The target is the chromosome organization and biogenesis-related protein of Trichosporon asahii var. asahii, or possibly one domain of it.

Target sequence: MADPSSSGSGPRQLPVNLFTRSDSYAIPQSTYFIPADWRRFQLSELINKVLGHGGDSGVAPVPFDFVVEGEVLRGSLENWVKRHRGDDEETAISIEYMQSVMPPTEAGRWEQEDWVSGISLQRKG

Starting nanobody, numbered sequentially along the chain: EVQLVESGGGLVQPGGSLRLSCAASGFTIDDYAIAWFRQAPGKEREGVSGIYPLFDSPYYADSVKGRFTISSDNAKNTVYLQMNSLRPEDTAVYYCARIPLLGGRLDDPSAVDYWGKGTLVTVSS

In silico complex, binder last:
Amino acid sequence: MADPSSSGSGPRQLPVNLFTRSDSYAIPQSTYFIPADWRRFQLSELINKVLGHGGDSGVAPVPFDFVVEGEVLRGSLENWVKRHRGDDEETAISIEYMQSVMPPTEAGRWEQEDWVSGISLQRKG
Amino acid sequence: EVQLVESGGGLVQPGGSLRLSCAASGFTIDDYAIAWFRQAPGKEREGVSGIYPLFDSPYYADSVKGRFTISSDNAKNTVYLQMNSLRPEDTAVYYCARIPLLGGRLDDPSAVDYWGKGTLVTVSS
């Protein structure tokens, strides 16, 4: 269960302005209506489908990351709205998308020591 | 050729139930949103329910929440609308509709790029 706090049965669609700085991945700029419980995965799949990536196209899907008004999207859109807008779901949300360029291990390099110290390979009891 | 074929309409008493089906051909429903609209005599066409089948992400108009359930069987390329606790004001021609991803709100007739022919639902004692 990924989104227990979302009203998944409700018809909550958030107004979103999607844009990118990469001309090759651009879609028409407009206000779009996106289900509030969507996360990075659904958004990335949506962008790829609109661009015609995957399937019979011969173009592999591109992994995308999303920045919501300066903050990297880590949960659902409604989680972001609650943290920044309270219950205001009427104001359009600006979301920049971009090709993912940072592998997870590189992003956590400085904190790797906690990961490495927790590696179960070291069975010293 | 794109087709949407509705079925399951008919005459039913108040409090009764009907299940509408929308069989799609010529495209896969996973690539679109599918919505139900209805038009009662003398009224404008209004959104009832919609779904993003790829994500099983439903929408419901306030007037039908708790009574209607939308679902999809992606293997059969078909969307269903289960209508329970029917009332005389639910009497209408119900249309299945296809909406492009990012085409607009699921309750907005202007977002629709293909309409079915409709199926009549009559709720009367």
């Amino acid at each position: 269960m990924a989104d227990p706090s979302s009203s998944g049965s409700g018809p909550r669609q958030l107004p979103v302005n999607l844009f990118t700085r990469s001309d090759s991945y651009a879609i028409p700029q407009s206000t779009y209506f996106i289900p509030a419980d969507w996360r990075r995965f659904q958004l990335s799949e949506l962008i790829n489908k609109v661009l015609g990536h995957g399937g019979d196209s011969g173009v592999a899907p591109v992994p995308f990351d999303f920045v919501v008004e300066g903050e990297v999207l880590r949960g659902s859109l409604e989680n972001w709205v609650k943290r920044h807008r309270g219950d205001d779901e009427e104001t359009a949300i600006s979301i920049e998308y971009m090709q993912s360029v940072m592998p997870p291990t590189e992003a956590g390099r400085w904190e790797q020591e906690d990961w490495v110290s927790g590696i179960s390979l070291q069975r010293k009891g | 050729e794109v087709q949407l074929v509705e079925s399951g309409g008919g005459l039913v008493q108040p409090g009764g139930s009907l299940r509408l089906s929308c069989a799609a051909s010529g495209f896969t429903i996973d690539d679109y949103a599918i919505a139900w609209f209805r038009q009662a005599p003398g009224k404008e066409r209004e959104g009832v329910s919609g779904i993003y089948p790829l994500f099983d992400s439903p929408y419901y108009a306030d007037s039908v929440k708790g009574r209607f359930t939308i679902s999809s069987d992606n293997a059969k390329n078909t969307v269903y609308l289960q209508m329970n606790s029917l009332r005389p004001e639910d009497t209408a021609v119900y249309y299945c509709a296809r909406i492009p991803l990012l085409g607009g709100r699921l309750d907005d007739p202007s977002a629709v790029d293909y309409w079915g022919k409709g199926t009549l639902v009559t709720v009367s004692s």

All structures and binding changes here are computer predictions, not laboratory measurements.

## Round 1: position 55

The first mutation is tyrosine in place of Phe55, a CDR2 residue whose ring rests against the target's Trp38, Gln42 and Glu45. Predicted binding is much weaker, so the starting design remains the current lead. The variant cannot be placed on the target with confidence. Tyrosine adds only a hydroxyl, so this site may lack room for it or a partner to replace the water it sheds.

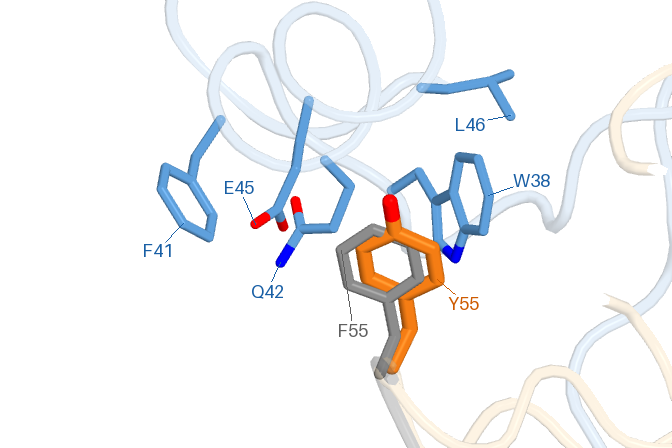
Tyrosine (orange) in place of Phe55 (gray), with target residues including Trp38, Gln42 and Glu45 in blue. Dashes in these pictures mark polar contacts in a single prediction; the text counts only contacts that most of the models share.

## Round 2: position 102

Next comes asparagine in place of Leu102 in CDR3. The leucine sits among the target's Leu18, Tyr32, Leu46 and Val50. The modelled interface deteriorates sharply, and the mutation is dropped. No reliable bound arrangement emerges. Asparagine is close to leucine in size, so the likely problem is the cost of burying a polar amide in a hydrophobic patch.

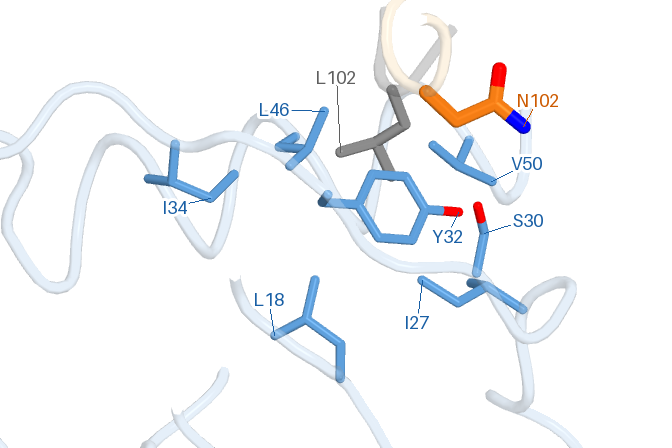
Asparagine in place of Leu102, shown with the target's Leu18, Tyr32, Leu46 and Val50.

## Round 3: positions 101 and 102

This round combines histidine in place of Leu101 with serine in place of Leu102. Leu101 lies against Leu46 and Lys49 on a target helix, beside the patch that Leu102 occupies. The pair ranks far lower, and both leucines stay. The binder's placement is too uncertain to read contacts from. Lost hydrophobic surface is a plausible cause, though the blame cannot be divided between the mutations.

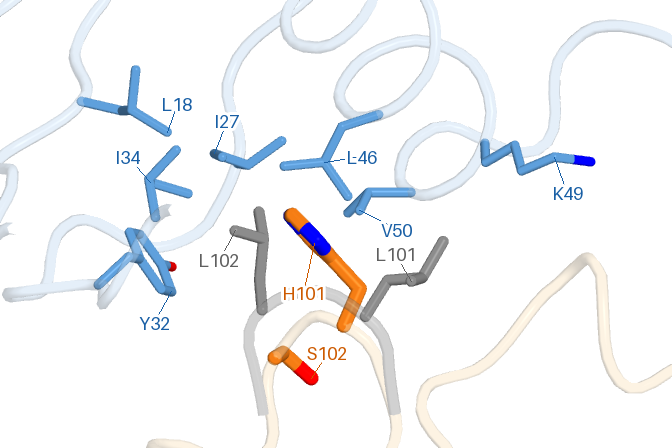
Histidine and serine in place of Leu101 and Leu102, overlaid on the earlier design's pose near the target's Tyr32, Leu46, Lys49 and Val50.

## Round 4: positions 55 and 107

Here the binder gets leucine in place of Phe55 and asparagine in place of Asp107. Phe55 contacts the target's Trp38, Gln42 and Glu45, while Asp107 in CDR3 has no consistent partner on the target. The predicted effect is positive, and this variant becomes the current lead.

Leu55 keeps the same neighbours, and Asn107 still makes no lasting contact. Position 55 evidently does not need an aromatic ring, and a smaller hydrophobe may fit more easily. However, a negative charge disappears in the same step, so neither mutation can take the credit alone.

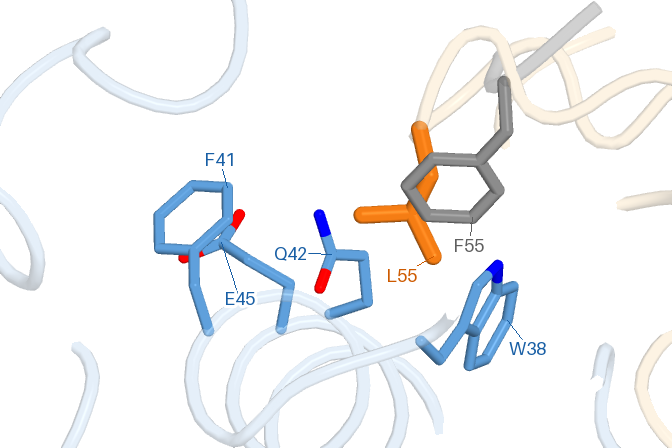
Leucine in place of Phe55, beside the target's Trp38, Phe41, Gln42 and Glu45.

## Round 5: positions 101 and 102

Valine goes in place of both Leu101 and Leu102, which between them cover the target's Tyr32, Leu46, Lys49 and Val50. The result is a much poorer predicted binder and is set aside. It has no dependable docked position. Since valine is also nonpolar, hydrophobicity alone seems insufficient: at least one of these sites probably needs leucine's reach or dislikes branching next to the backbone.

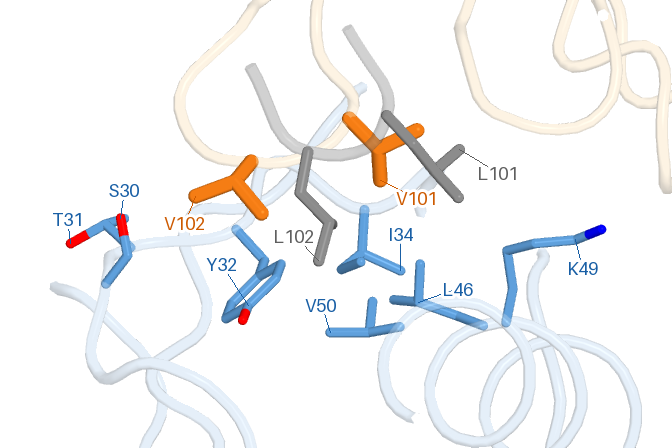
Valines in place of Leu101 and Leu102, with the target's Tyr32, Leu46, Lys49 and Val50.

## Round 6: position 59

The mutation is leucine in place of Tyr59, a CDR2 residue that only grazes the target's Pro11. Predicted binding is much stronger, and Leu59 joins the current lead. The new side chain settles against the target's Gln13 and Pro35. Its compact, branched shape probably fits against the proline ring and the glutamine's methylene groups in a way the long, flat tyrosine cannot.

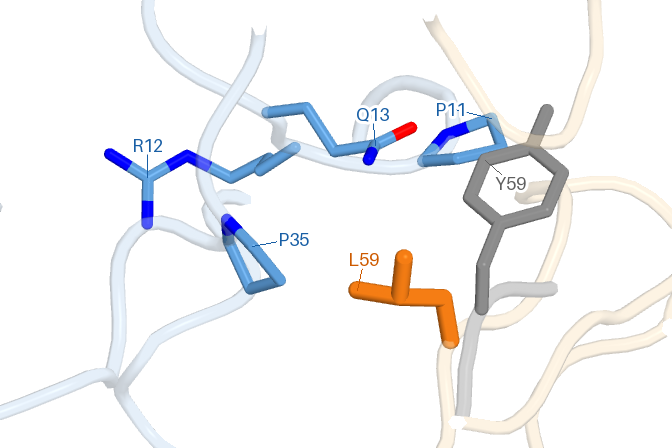
Leucine in place of Tyr59, near the target's Pro11, Arg12, Gln13 and Pro35.

## Round 7: position 104

Now CDR3 gets proline in place of Gly104, which brushes the target's Gln13 and Phe33. The modelled interface improves, so the proline is carried forward.

Pro104 touches those residues just as lightly, but the binder's neighbouring Gly103 gains a backbone-to-backbone hydrogen bond with Phe33, on a target strand. Proline restricts a backbone that glycine leaves flexible, so it probably helps by holding the loop in a shape suited to that pairing.

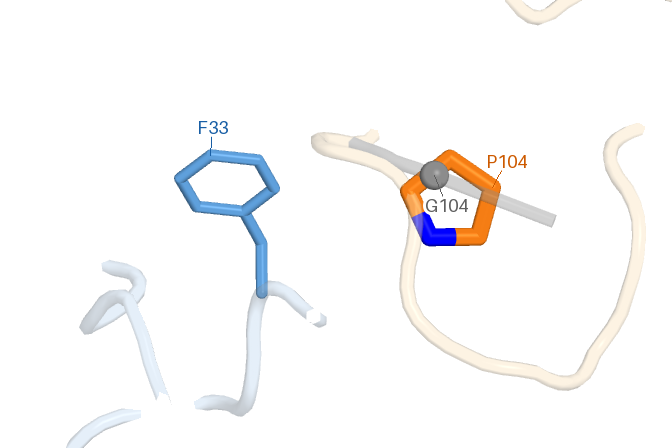
Proline in place of Gly104, next to the target's Phe33.

## Round 8: positions 30 and 107

This variant has asparagine in place of Asp30 and aspartate in place of Asn107. Asp30 in CDR1 just reaches the target's Lys49, and Asn107 by now lies against the target's Gly10 and Pro11. Predicted binding is essentially unchanged, and the current lead stays.

Asn30 remains marginal, while Asp107 keeps the Pro11 contact. Neither charge seems to matter much, unless the effects cancel. That hints, without proving it, that Leu55 is the more useful mutation of round 4.

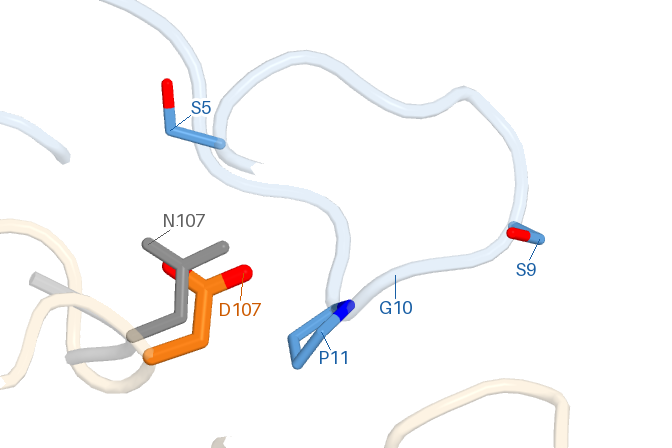
Aspartate in place of Asn107, with the target's Ser5, Ser9, Gly10 and Pro11.

## Round 9: positions 59 and 107

Tyrosine goes in place of both Leu59 and Asn107. The leucine contacts the target's Pro11, Gln13 and Pro35, and the asparagine its Gly10 and Pro11. This variant ranks lower and is not kept.

Tyr59 retains only Pro11, whereas Tyr107 extends to the target's Ser9. The binder's Leu54 and Leu106 gain contacts, but its Tyr52 loses a hydrogen bond to Gln13 and its Ser57 stops leaning on the target's Trp38. Given round 6, losing Leu59 is the likelier cause, although Tyr107 is not tested alone.

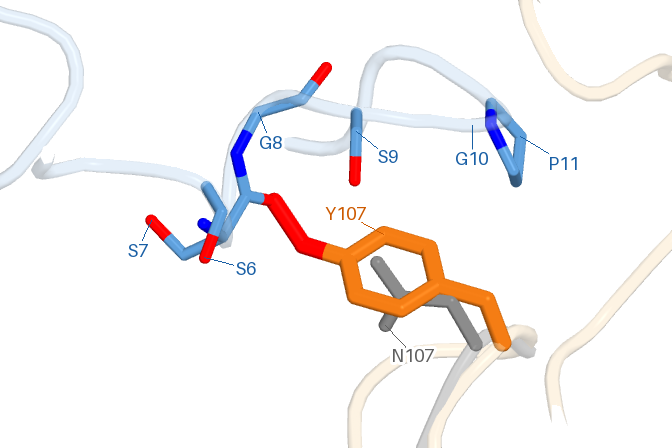
Tyrosine in place of Asn107, alongside the target segment from Ser6 to Pro11.

## Round 10: position 52

The mutation is tryptophan in place of Tyr52. This CDR2 tyrosine lies against the target's Pro35 and Trp38 and hydrogen-bonds to its Gln13. The predicted effect is about neutral, so the current lead keeps tyrosine. Trp52 preserves the packing without the hydrogen bond. Either that bond contributes little or the larger ring makes up for it.

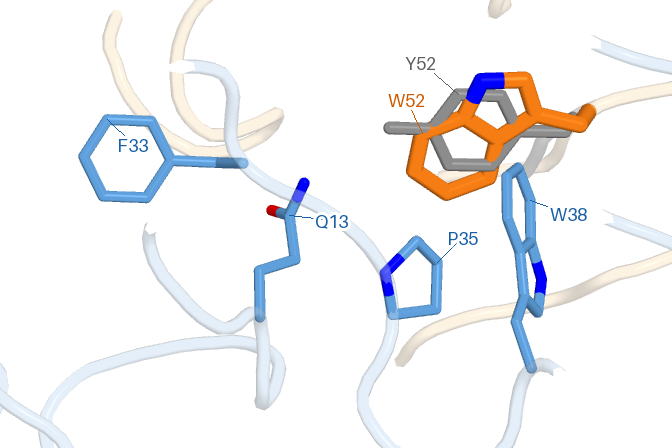
Tryptophan in place of Tyr52, among the target's Gln13, Phe33, Pro35 and Trp38.

## Round 11: positions 55 and 104

This round pairs alanine in place of Leu55 with valine in place of Pro104. Leu55 covers the target's Trp38, Gln42 and Glu45, while Pro104 skims its Gln13 and Phe33. Predicted binding is far weaker, and both mutations are discarded.

Ala55 hardly reaches Trp38 and Gln42. Val104 gains a backbone hydrogen bond to Gln13, but the binder's Tyr52 loses its own bond there. Its Leu101 also leaves the target's Leu46 and Lys49, with Leu102 picking up the lysine. An underfilled site at 55 and a looser CDR3 could both contribute.

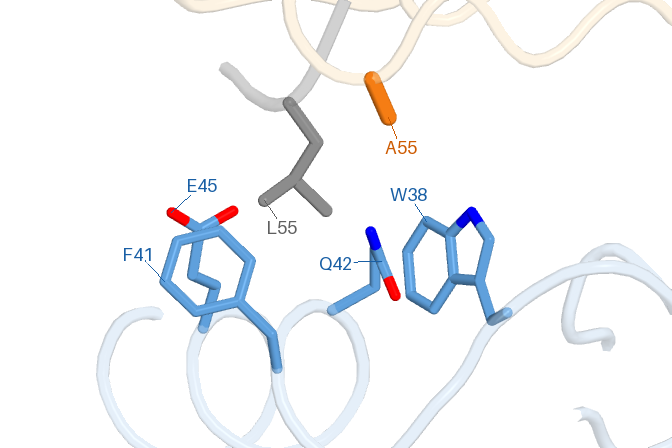
Alanine in place of Leu55, with the target's Trp38, Phe41, Gln42 and Glu45.

## Round 12: position 103

Next is leucine in place of Gly103, the CDR3 residue whose backbone pairs with the target's Phe33. The variant is a poorer predicted binder, so glycine stays.

Leu103 keeps that bond and adds contacts with the target's Tyr32, Ile34, Trp38 and Leu46. The target's Gln13 gains a hydrogen bond with the binder's Pro104 backbone and loses the one with Tyr52. These contacts do not readily explain the decline, though making room for a side chain here may strain the loop.

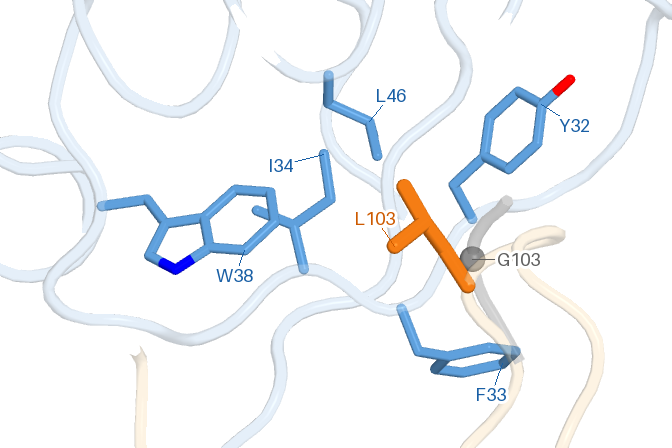
Leucine in place of Gly103, amid the target's Tyr32, Phe33, Ile34, Trp38 and Leu46.

## Round 13: position 103

The same site now gets isoleucine in place of Gly103, the backbone partner of the target's Phe33. The modelled interface deteriorates badly, leaving the current lead as it is. Ile103 makes only glancing contact with Phe33, without the backbone bond, and the binder's Tyr52 loses its bond to the target's Gln13. Bulk seems unwelcome here, particularly when it branches right beside the main chain.

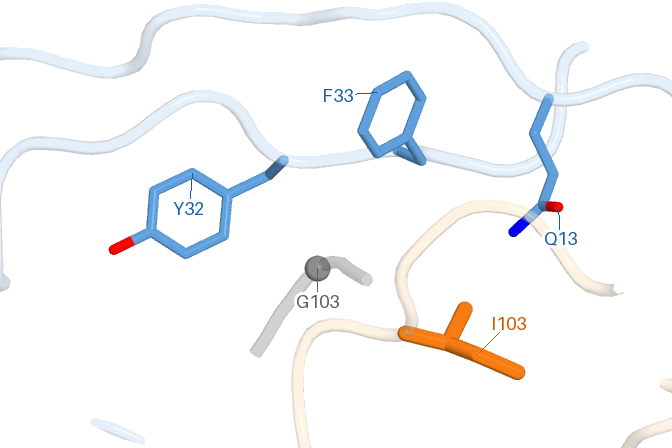
Isoleucine in place of Gly103, near the target's Gln13, Tyr32 and Phe33.

## Round 14: position 52

This variant carries leucine in place of Tyr52, whose ring meets the target's Pro35 and Trp38 and which hydrogen-bonds to its Gln13. It ranks much lower and is dropped. Leu52 still contacts Pro35 and Trp38 but makes no hydrogen bond. Tryptophan gives up that bond at no apparent cost, so the missing broad aromatic face is the better explanation.

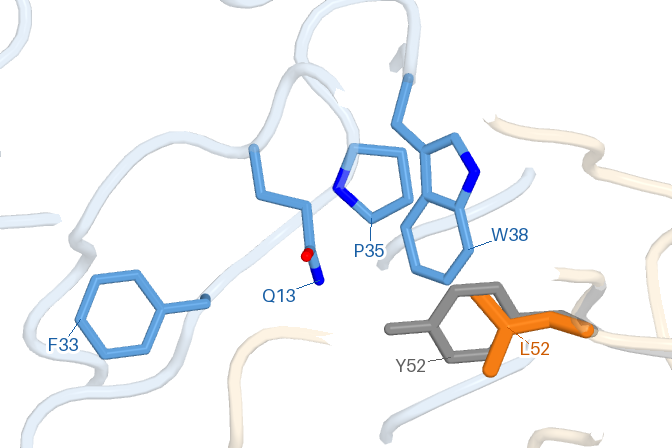
Leucine in place of Tyr52, with the target's Gln13, Phe33, Pro35 and Trp38.

## Round 15: position 52

With histidine in place of Tyr52, a different ring takes over the site by the target's Gln13, Pro35 and Trp38. The predicted effect is strongly negative, and tyrosine is retained. There is no trustworthy bound structure to inspect. Histidine is smaller and more polar than tyrosine or tryptophan, which suggests that the ring here must also be large and fairly hydrophobic.

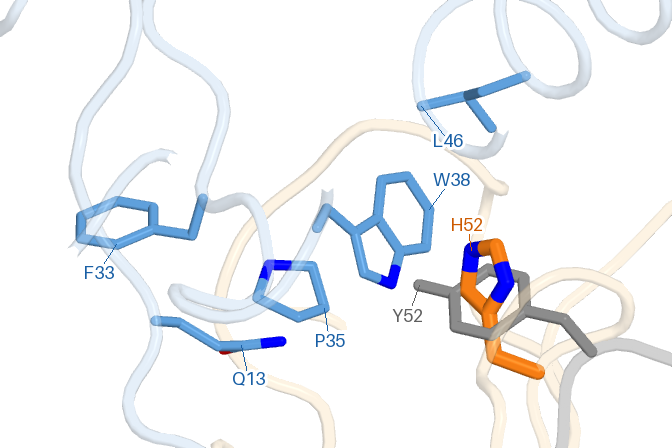
Histidine in place of Tyr52, shown with target residues including Gln13, Pro35 and Trp38.

## Round 16: position 102

The mutation is phenylalanine in place of Leu102, which in the current lead nestles against the target's Tyr32 and Val50. Predicted binding is weaker, so leucine stays. Phe102 keeps those neighbours and also reaches the target's Leu18, Ile27 and Leu46, so lost contacts are not the explanation. The rigid ring may simply fit the patch less comfortably than leucine.

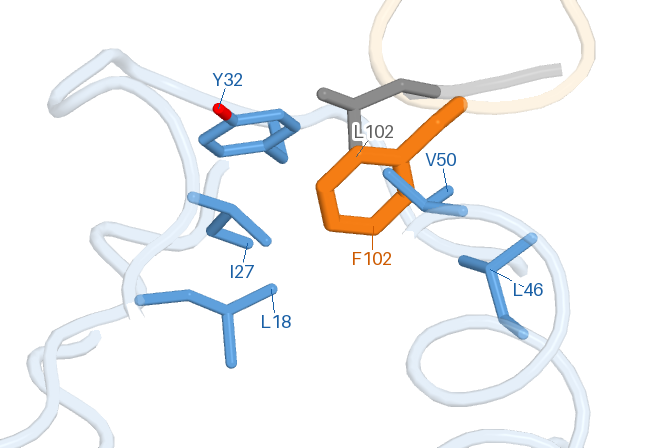
Phenylalanine in place of Leu102, among the target's Leu18, Ile27, Tyr32, Leu46 and Val50.

## Round 17: position 105

Here CDR3 gets isoleucine in place of Arg105, which lies along the target's Phe33. This is a far poorer predicted binder and is not carried forward.

Ile105 instead contacts the target's Gln13 and forms a backbone hydrogen bond to it, while the binder's Leu106 loses its own. The backbone pairing with Phe33 passes from the binder's Gly103 to Leu102, and Pro104 now presses against Phe33. The loop appears to slip by one residue into a less favorable register.

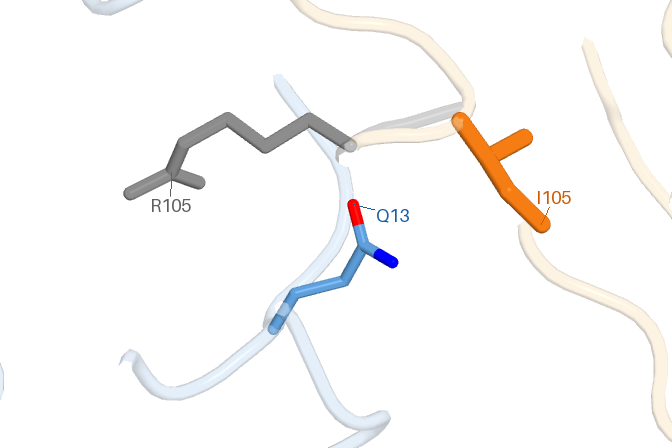
Isoleucine in place of Arg105 near the target's Gln13, with the old binder overlaid on the new pose.

## Round 18: position 105

Asparagine in place of Arg105 puts a short, neutral side chain where the arginine meets the target's Phe33. The variant ranks lower, and the current lead is unchanged. Asn105 still contacts Phe33, and the binder's Leu106 gains packing against the target's Gln13, though Tyr52 loses its hydrogen bond there. Arginine's length and flat, charged tip may suit an aromatic neighbour better than either replacement does.

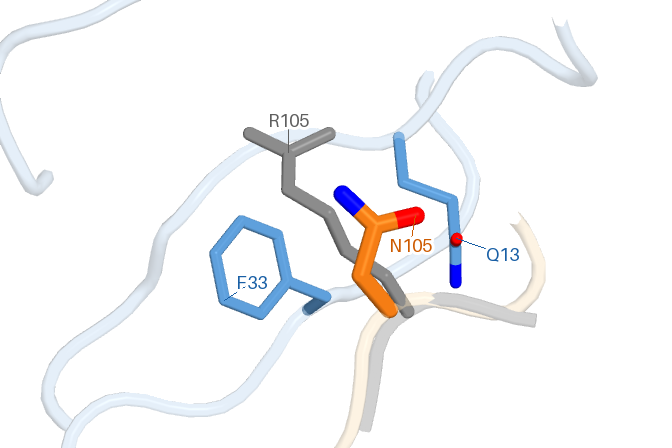
Asparagine in place of Arg105, beside the target's Gln13 and Phe33.

## The resulting design

The best design overall is the one from round 7, with leucine in place of both Phe55 and Tyr59, proline in place of Gly104 and asparagine in place of Asp107. It ranks far higher than the start, and its interface is predicted with confidence.

Final sequence: EVQLVESGGGLVQPGGSLRLSCAASGFTIDDYAIAWFRQAPGKEREGVSGIYPLLDSPLYADSVKGRFTISSDNAKNTVYLQMNSLRPEDTAVYYCARIPLLGPRLNDPSAVDYWGKGTLVTVSS

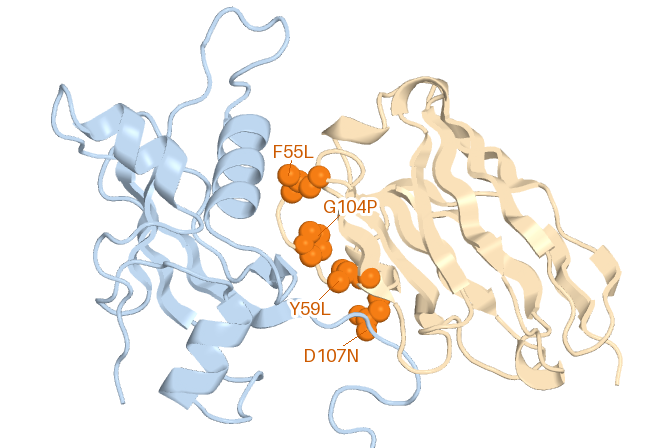
The whole final complex, with the target in pale blue, the binder in pale orange and side chains that differ from the start as orange spheres.

In the binder's CDR2, the predictions favor a large aromatic at 52, tyrosine or tryptophan, against the target's Pro35 and Trp38. They favor leucine at 59, between the target's Pro11, Gln13 and Pro35, which is the clearest single gain. A medium-sized hydrophobe appears to suit position 55, beside the target's Trp38, Gln42 and Glu45.

In CDR3, they favor leucines at 101 and 102 against the target's Tyr32 and its helix residues Leu46, Lys49 and Val50. Glycine at 103, proline at 104 and arginine at 105 seem to keep the loop aligned for backbone hydrogen bonds with the target's Phe33 and Gln13. Binder positions 30 and 107 appear to accept either aspartate or asparagine. The salt bridge from the binder's Asp31 to the target's Lys49 is present at both start and finish, but its value is untested.

The predictions argue against polar or shortened residues across binder positions 101 and 102, phenylalanine at 102, tyrosine at 55 or 59, leucine or histidine at 52, bulk at 103, and isoleucine or asparagine at 105. Overall, they favor side chains that fit and a CDR3 backbone that stays in register over simply touching more of the target.